Student: The target is a DUF2971 domain-containing protein from Estrella lausannensis: MFFPWINKLKDDPWEGRPSKLNFDENRIIPVRFVNGKDNPLEYRKLKDVLNRPGEIEEHMQAHLRMSRMFFINCWHMNDGESDSQWKIYGTSPFSMAVVSSFSLLSSAITDDKEIYGSRVSYYDPNNETTSEGNAFFLATHKRNAFIHEREFRLIYCDHSIIKTLDDPQGISVSIDLKILIQKVVISPLAPPWFVTEVKTFMQTHGLNMDCVQSELLNTW

The starting 64-residue minibinder is: MDDEDFYLFYDFEPISEDEDDEGFQAFRDHFGLDGDEDDEEYEEVNEFLRELLRRIRRYKEENQ

Predicted structure:
């Protein structure tokens, strides 16, 4: 299963970026000064801690590079089918949805890579700072404007990529499709021959889970 | 915790004529159907996807 590099996903240009407020020179931050002991937290302005010429800019550029380590595989959550998800992600008659769940996704991973899972949280980076205690914040937060995506992510983190100059496309993660797929749902607009072709393909490849056309647009 | 269903959408409609006849490459990659393209194991999958693409194009022509 392919995990694109997070910086190849361009639907949100702010994705993978910390809030600009994190680098406001007047931002109050907690610090422990290095003197060889466990000092209590002190609270200081960022400019009083990062006080060399250009140091705040240097710090910002280092954090902007942190997104380089993330590779993500994205799913849309809903309780049943969503008309809006079909309209956004499956607009043609020749579309389908693979349906899974958290338990099926986690059980289907056969790869040695350590894979994390998280819902995407939606926030306002114009009024909120980004948590610096967990780098995964960058891979698990999007602006409120994207809340309709209702995204869940599988995440791989590769720390070695932060310092590279090459922009990867993504990585492959080994999975068992027979575990991953709960069912396949075909577009409500699909012609009957397309439904038959997808069903035949699944049967030929030993995928015995349900394959059904969406009834979303059916009348009573 | 609530077990919501997880949805991953694919659209097989051809985007343009300038793409090669393997216009479903992202789908193959995403589901781990990407192998060595010279591998016989993948040739059956590739032939199916090519035939599916031909039928979609024909259907669109007939319904214009």
């Amino acid at each position: 299963m392919f995990f694109p590099w997070i910086n190849k996903l361009k639907d949100d240009p702010w994705e993978g970026r910390p809030s600009k407020l994190n680098f406001d020179e007047n931002r109050i931050i907690p610090v422990r000064f290095v003197n060889g002991k466990d000092n209590p937290l002190e609270y200081r302005k960022l400019k009083d801690v990062l006080n060399r010429p250009g140091e705040i800019e240097e710090h910002m550029q280092a954090h902007l590079r942190m997104s380089r380590m993330f590779f993500i595989n994205c799913w849309h959550m809903n309780d049943g089918e969503s008309d809006s998800q079909w309209k956004i992600y499956g607009t043609s008659p020749f579309s389908m949805a693979v349906v899974s769940s958290f338990s099926l996704l986690s059980s289907a991973i056969t790869d040695d890579k350590e894979i994390y899972g998280s819902r995407v949280s939606y926030y306002d980076p114009n009024n909120e700072t980004t948590s610096e205690g967990n780098a995964f914040f960058l891979a698990t937060h999007k602006r409120n404007a994207f809340i309709h995506e209702r995204e869940f992510r599988l995440i791989y983190c590769d720390h070695s990529i932060i310092k590279t100059l090459d922009d990867p496309q993504g990585i492959s993660v080994s999975i068992d499709l027979k575990i991953l797929i709960q069912k396949v749902v075909i577009s409500p607009l699909a012609p009957p021959w397309f439904v038959t072709e997808v069903k035949t393909f699944m049967q030929t490849h030993g995928l015995n889970m349900d394959c059904v056309q969406s009834e979303l647009l059916n009348t009573w | 915790m609530d077990d919501e269903d997880f949805y991953l959408f694919y659209d097989f409609e051809p985007i343009s004529e300038d793409e090669d006849d393997e216009g479903f490459q992202a789908f193959r990659d995403h589901f781990g159907l990407d192998g060595d393209e010279d591998d016989e194991e993948y040739e059956e999958v590739n032939e199916f996807l090519r035939e599916l693409l031909r039928r979609i194009r024909r259907y669109k022509e007939e319904n214009q």

Where do they meet?

Tutor: A binder strand pairs with the target's backbone at His76, Asn78, Met96, Val98 and Ser100. Binder helices lie against target Phe2, Phe94, Leu177 and the helix spanning Trp193 to Phe201. All structures and binding effects here are computed estimates, untested by experiment.

Student: Binder Ile56 rests against target Phe94 and Trp193. If I keep only mutants that improve binding, does p.Ile56Thr qualify?

Tutor: It doesn't; predicted binding goes down. No reliable pose emerges. Threonine is probably too small and polar for these aromatic neighbors.

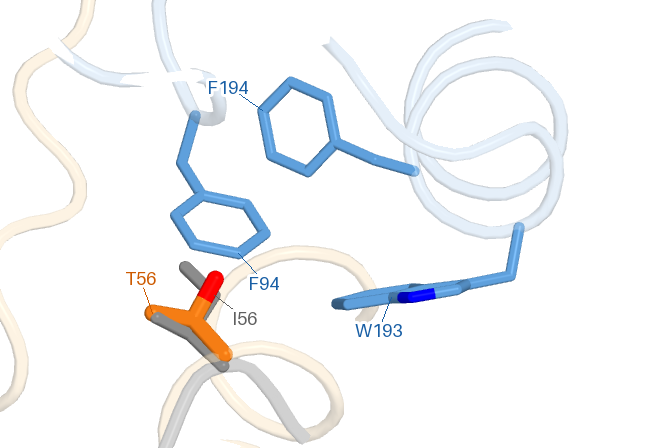
p.Ile56Thr overlaid on the parent's pose, with the old side chain gray, the new orange, and target Phe94, Trp193 and Phe194 blue. Here and below, any dashes link polar atoms that lie close in one sampled model; a bond that most other predictions lack is treated as absent in the text.

Student: Binder Tyr7 contacts target Gly80, Glu81 and Val99, hydrogen-bonding to the first two's backbone. Binder Arg55 touches Trp193 and salt-bridges Glu197. Will p.Tyr7Thr+p.Arg55Tyr engage the target more strongly?

Tutor: No, less strongly in the prediction, and its placement is uncertain. Losing the ring or the charge could be responsible.

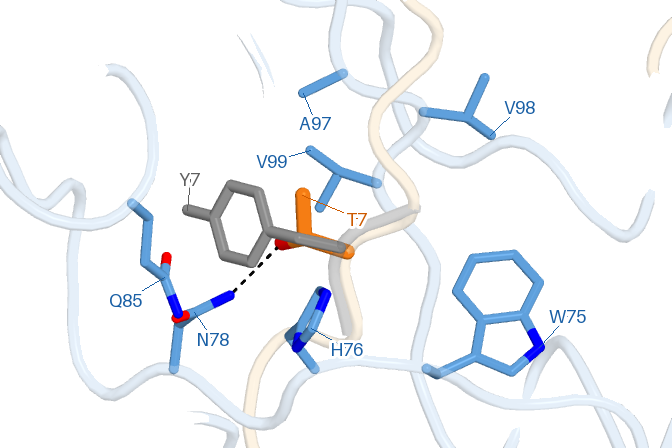
p.Tyr7Thr near target His76, Asn78 and Val99.

Student: Binder Phe6 nestles among target Trp75, Met77, Phe102, Leu105 and Phe152. Does p.Phe6Tyr weaken or strengthen the grip?

Tutor: Neither; the modeled grip is essentially unchanged. Tyrosine keeps those neighbors, so the pocket apparently tolerates a hydroxyl.

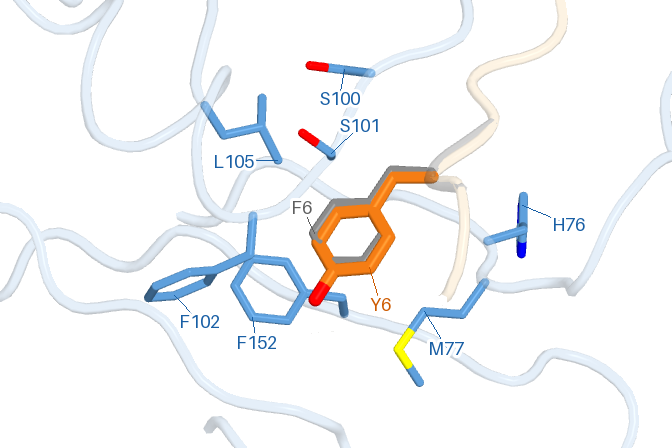
p.Phe6Tyr among target Met77, Phe102, Leu105 and Phe152.

Student: Which binds tighter, the parent or p.Tyr7Asn, which replaces the ring lying against target Gly80 and Glu81?

Tutor: The parent is predicted to. The mutant cannot be placed confidently, which suggests a short polar side chain cannot replace that ring.

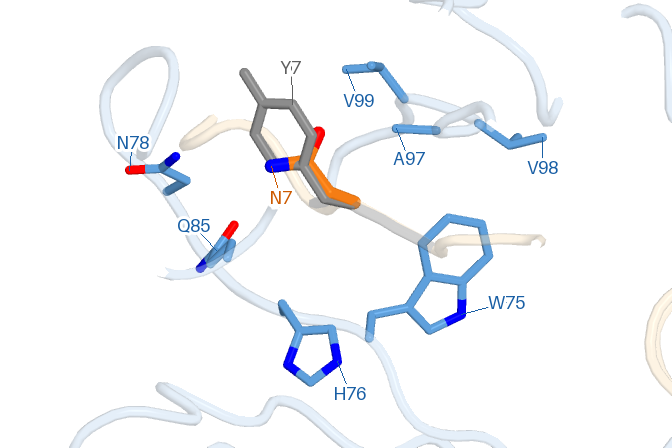
p.Tyr7Asn near target His76, Asn78 and Val99.

Student: Binder Leu52 leans on target Phe194 and Glu197. Does p.Leu52Met count as an improvement?

Tutor: It doesn't; computed binding is flat. Methionine, similarly sized and hydrophobic, touches the same residues.

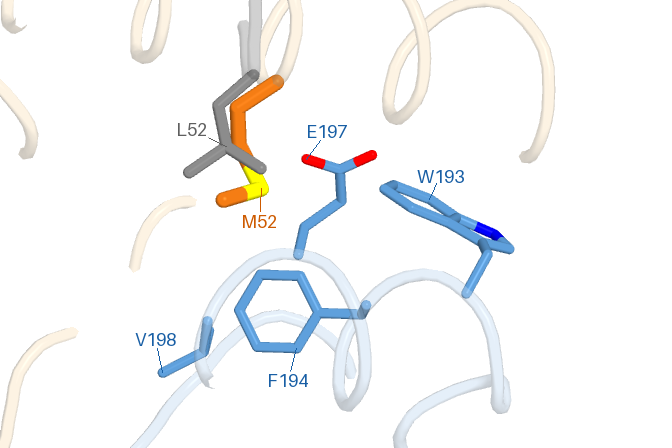
p.Leu52Met beside target Phe194 and Glu197.

Student: In the binder's loop, Glu13 touches target Ser92, while Pro14 has no consistent partner. Will p.Glu13Gly+p.Pro14Lys engage more strongly?

Tutor: Yes, the prediction is stronger, so this becomes the parent. Gly13's backbone hydrogen-bonds to target Ser92, while Lys14 and binder Asp11 bond to Thr91. A more flexible loop may settle closer, though neither mutation can be credited separately.

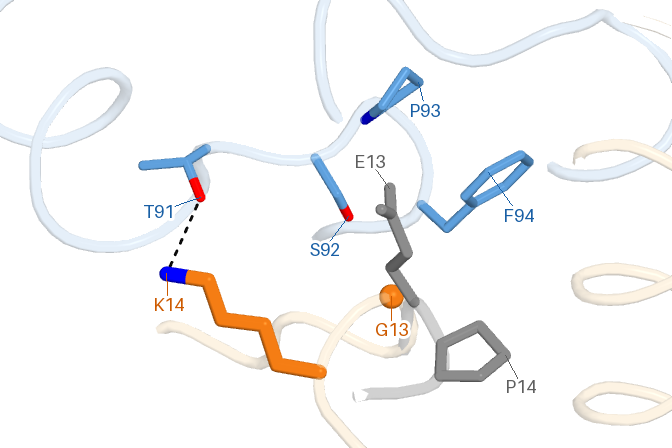
p.Glu13Gly+p.Pro14Lys beside target Thr91 and Ser92.

Student: Binder His30 now only grazes target Met1, Val98, Leu177 and Leu180. What does p.His30Asp do to the grip?

Tutor: It strengthens the predicted grip and is carried forward. Asp30 contacts target Met1 and hydrogen-bonds to Phe2's backbone, while binder Asp29 gains a bond to Ser172. A short carboxylate plausibly suits the backbone NH there, although Asp11 loses a bond to Thr91.

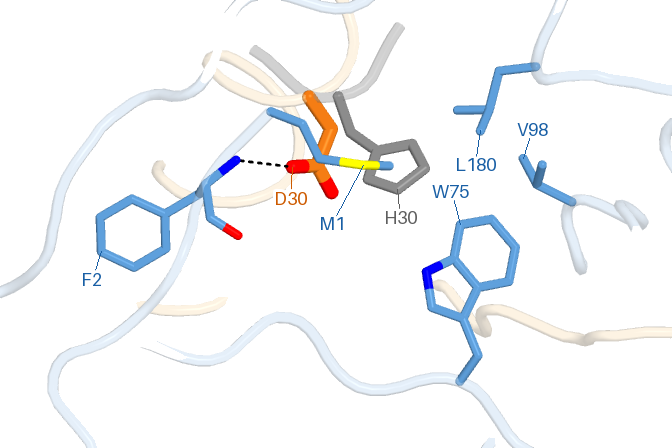
p.His30Asp beside target Met1 and Phe2.

Student: Binder Arg55 still touches target Trp193 and pairs with Glu197. Which binds tighter, p.Arg55Lys or the parent?

Tutor: The mutant, by prediction, and it becomes the parent. Lysine keeps the salt bridge and lies against both residues. Its slimmer tip may fit better, but the contacts differ too little to say.

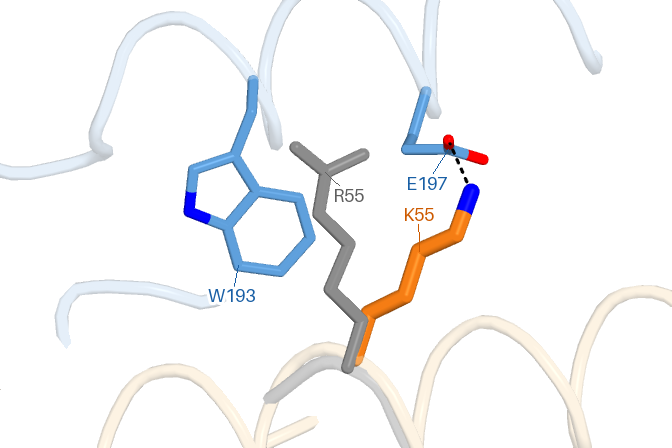
p.Arg55Lys beside target Trp193 and Glu197.

Student: Binder Tyr42 makes no lasting target contact. Does p.Tyr42Arg qualify as a gain?

Tutor: No, expected binding stays level. Arginine finds no steady partner either.

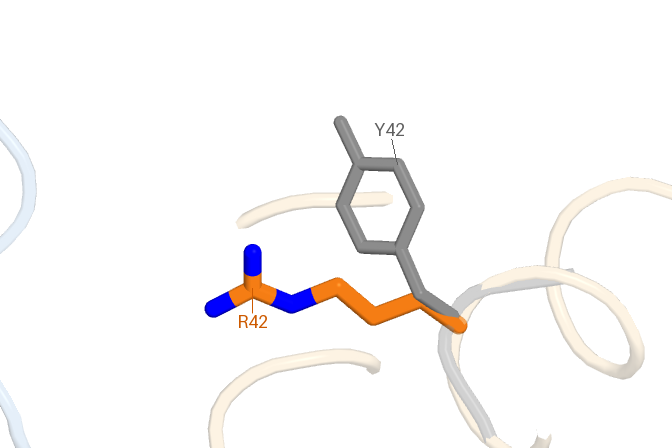
p.Tyr42Arg, with no target residue close enough to draw.

Student: Binder Phe12 sits against target Phe94, Met96 and Phe194. Will p.Phe12Leu hold more strongly?

Tutor: No, about as strongly in the model. Leucine keeps the backbone bond to Phe94 but packs against only Phe194. Binder Phe31 gains contact with target His205, perhaps compensating.

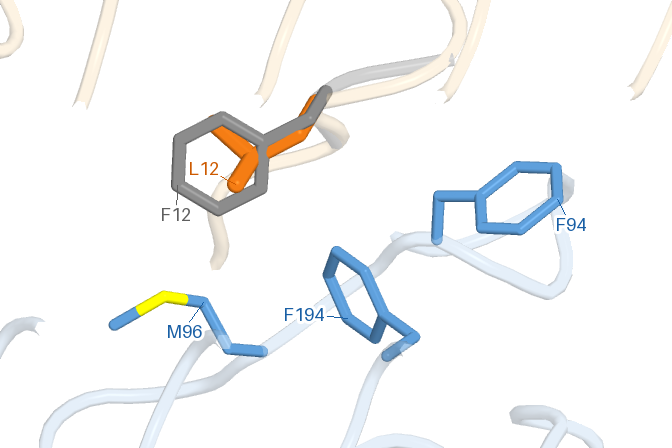
p.Phe12Leu near target Phe94, Met96 and Phe194.

Student: Does p.Tyr7Phe, removing the hydroxyl beside target Gly80 and Glu81, loosen or tighten the grip?

Tutor: Neither, as predicted. The hydrogen bonds to those residues vanish, but the ring still covers them and Val99. Given the asparagine result, the ring seems to matter more than the hydroxyl.

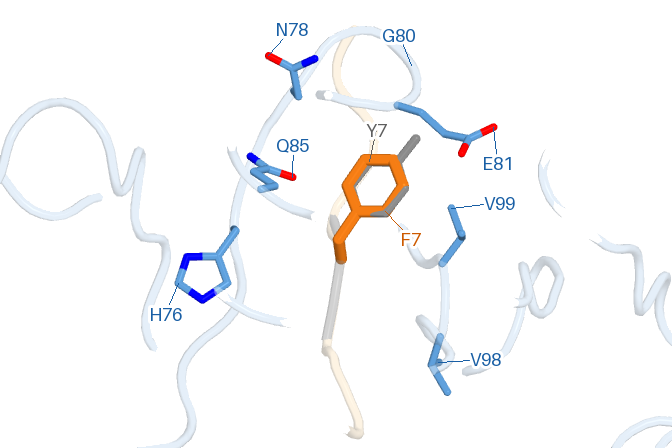
p.Tyr7Phe beside target Gly80, Glu81 and Val99.

Student: Binder Phe27 touches target Phe201. Which binds tighter, p.Phe27Tyr or the parent?

Tutor: Their predictions look equivalent. Tyr27 has no stable target contact, and binder Phe31 loses several partners. The contacts don't explain why this costs so little.

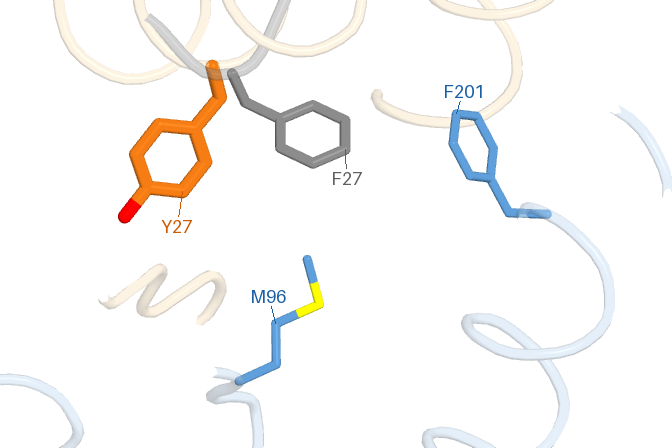
p.Phe27Tyr near target Met96 and Phe201.

Student: Binder Phe31 is surrounded by target Met96, Leu177, Phe201 and Leu207. Does p.Phe31Tyr make the cut?

Tutor: It doesn't; predicted binding falls sharply. Of those partners, only Leu177 remains. This greasy pocket probably cannot accommodate a hydroxyl or satisfy its hydrogen bonding.

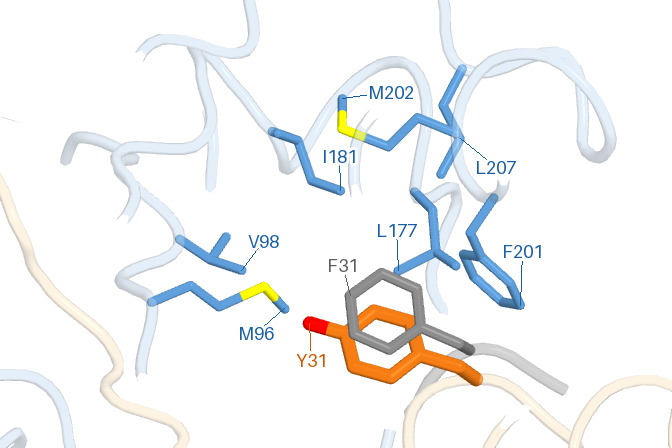
p.Phe31Tyr among target Met96, Leu177, Phe201 and Leu207.

Student: Will p.Leu52Phe, at the position touching target Phe194 and Glu197, engage more strongly?

Tutor: No, less strongly in the model, despite also reaching Val198. Since methionine is tolerated, the rigid, bulky ring may crowd the target's helix.

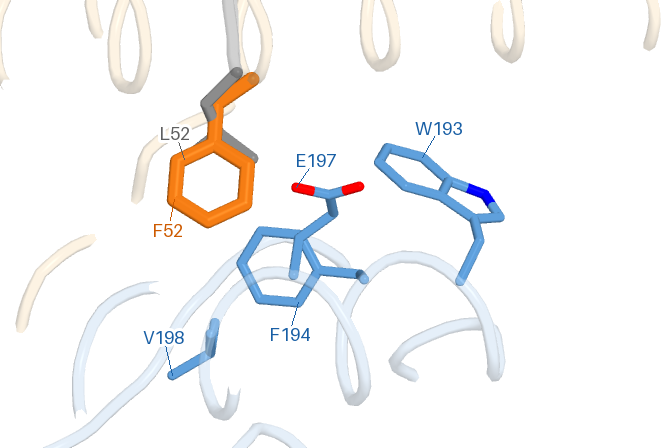
p.Leu52Phe beside target Phe194, Glu197 and Val198.

Student: Binder Glu4 touches target Met77 and salt-bridges Arg150. Does p.Glu4Asp weaken or strengthen the grip?

Tutor: Neither; the computed grip holds steady. Aspartate keeps both interactions and adds Asn78, so either acid seems to serve.

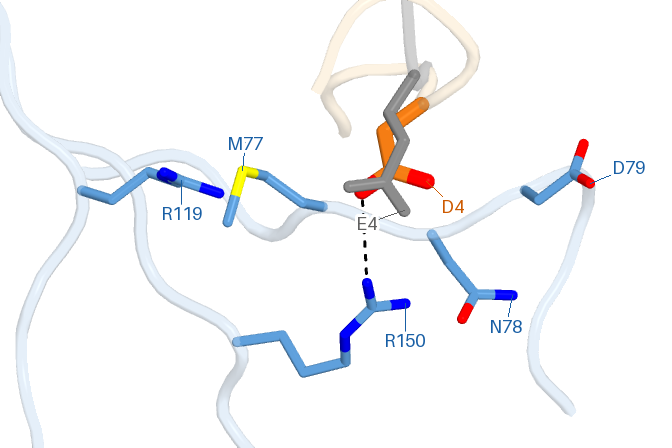
p.Glu4Asp near target Met77, Asn78 and Arg150.

Student: Which design comes out best?

Tutor: The one carrying p.Glu13Gly+p.Pro14Lys+p.His30Asp+p.Arg55Lys, predicted to bind far better than the start: MDDEDFYLFYDFGKISEDEDDEGFQAFRDDFGLDGDEDDEEYEEVNEFLRELLRKIRRYKEENQ

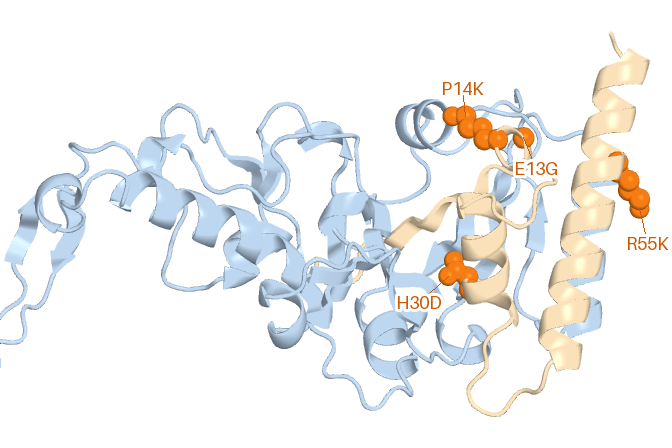
The final complex, with the target pale blue, the binder pale orange and the changed side chains as orange spheres.

Student: So what does this target want?

Tutor: The predictions favor a paired binder strand with aromatic rings at positions 6 and 7, hydroxyl optional, and an acid at 4 facing target Arg150. They favor Gly13 with Lys14 beside target Thr91 and Ser92, Asp30 at Phe2's backbone, and Lys55 opposite Glu197. For hydrophobic packing, they favor Phe31 in its pocket, Ile56 against target Phe94 and Trp193, leucine or methionine at 52, and phenylalanine or leucine at 12. They argue against small polar residues at 7 or 56, phenylalanine at 52 and, above all, tyrosine at 31.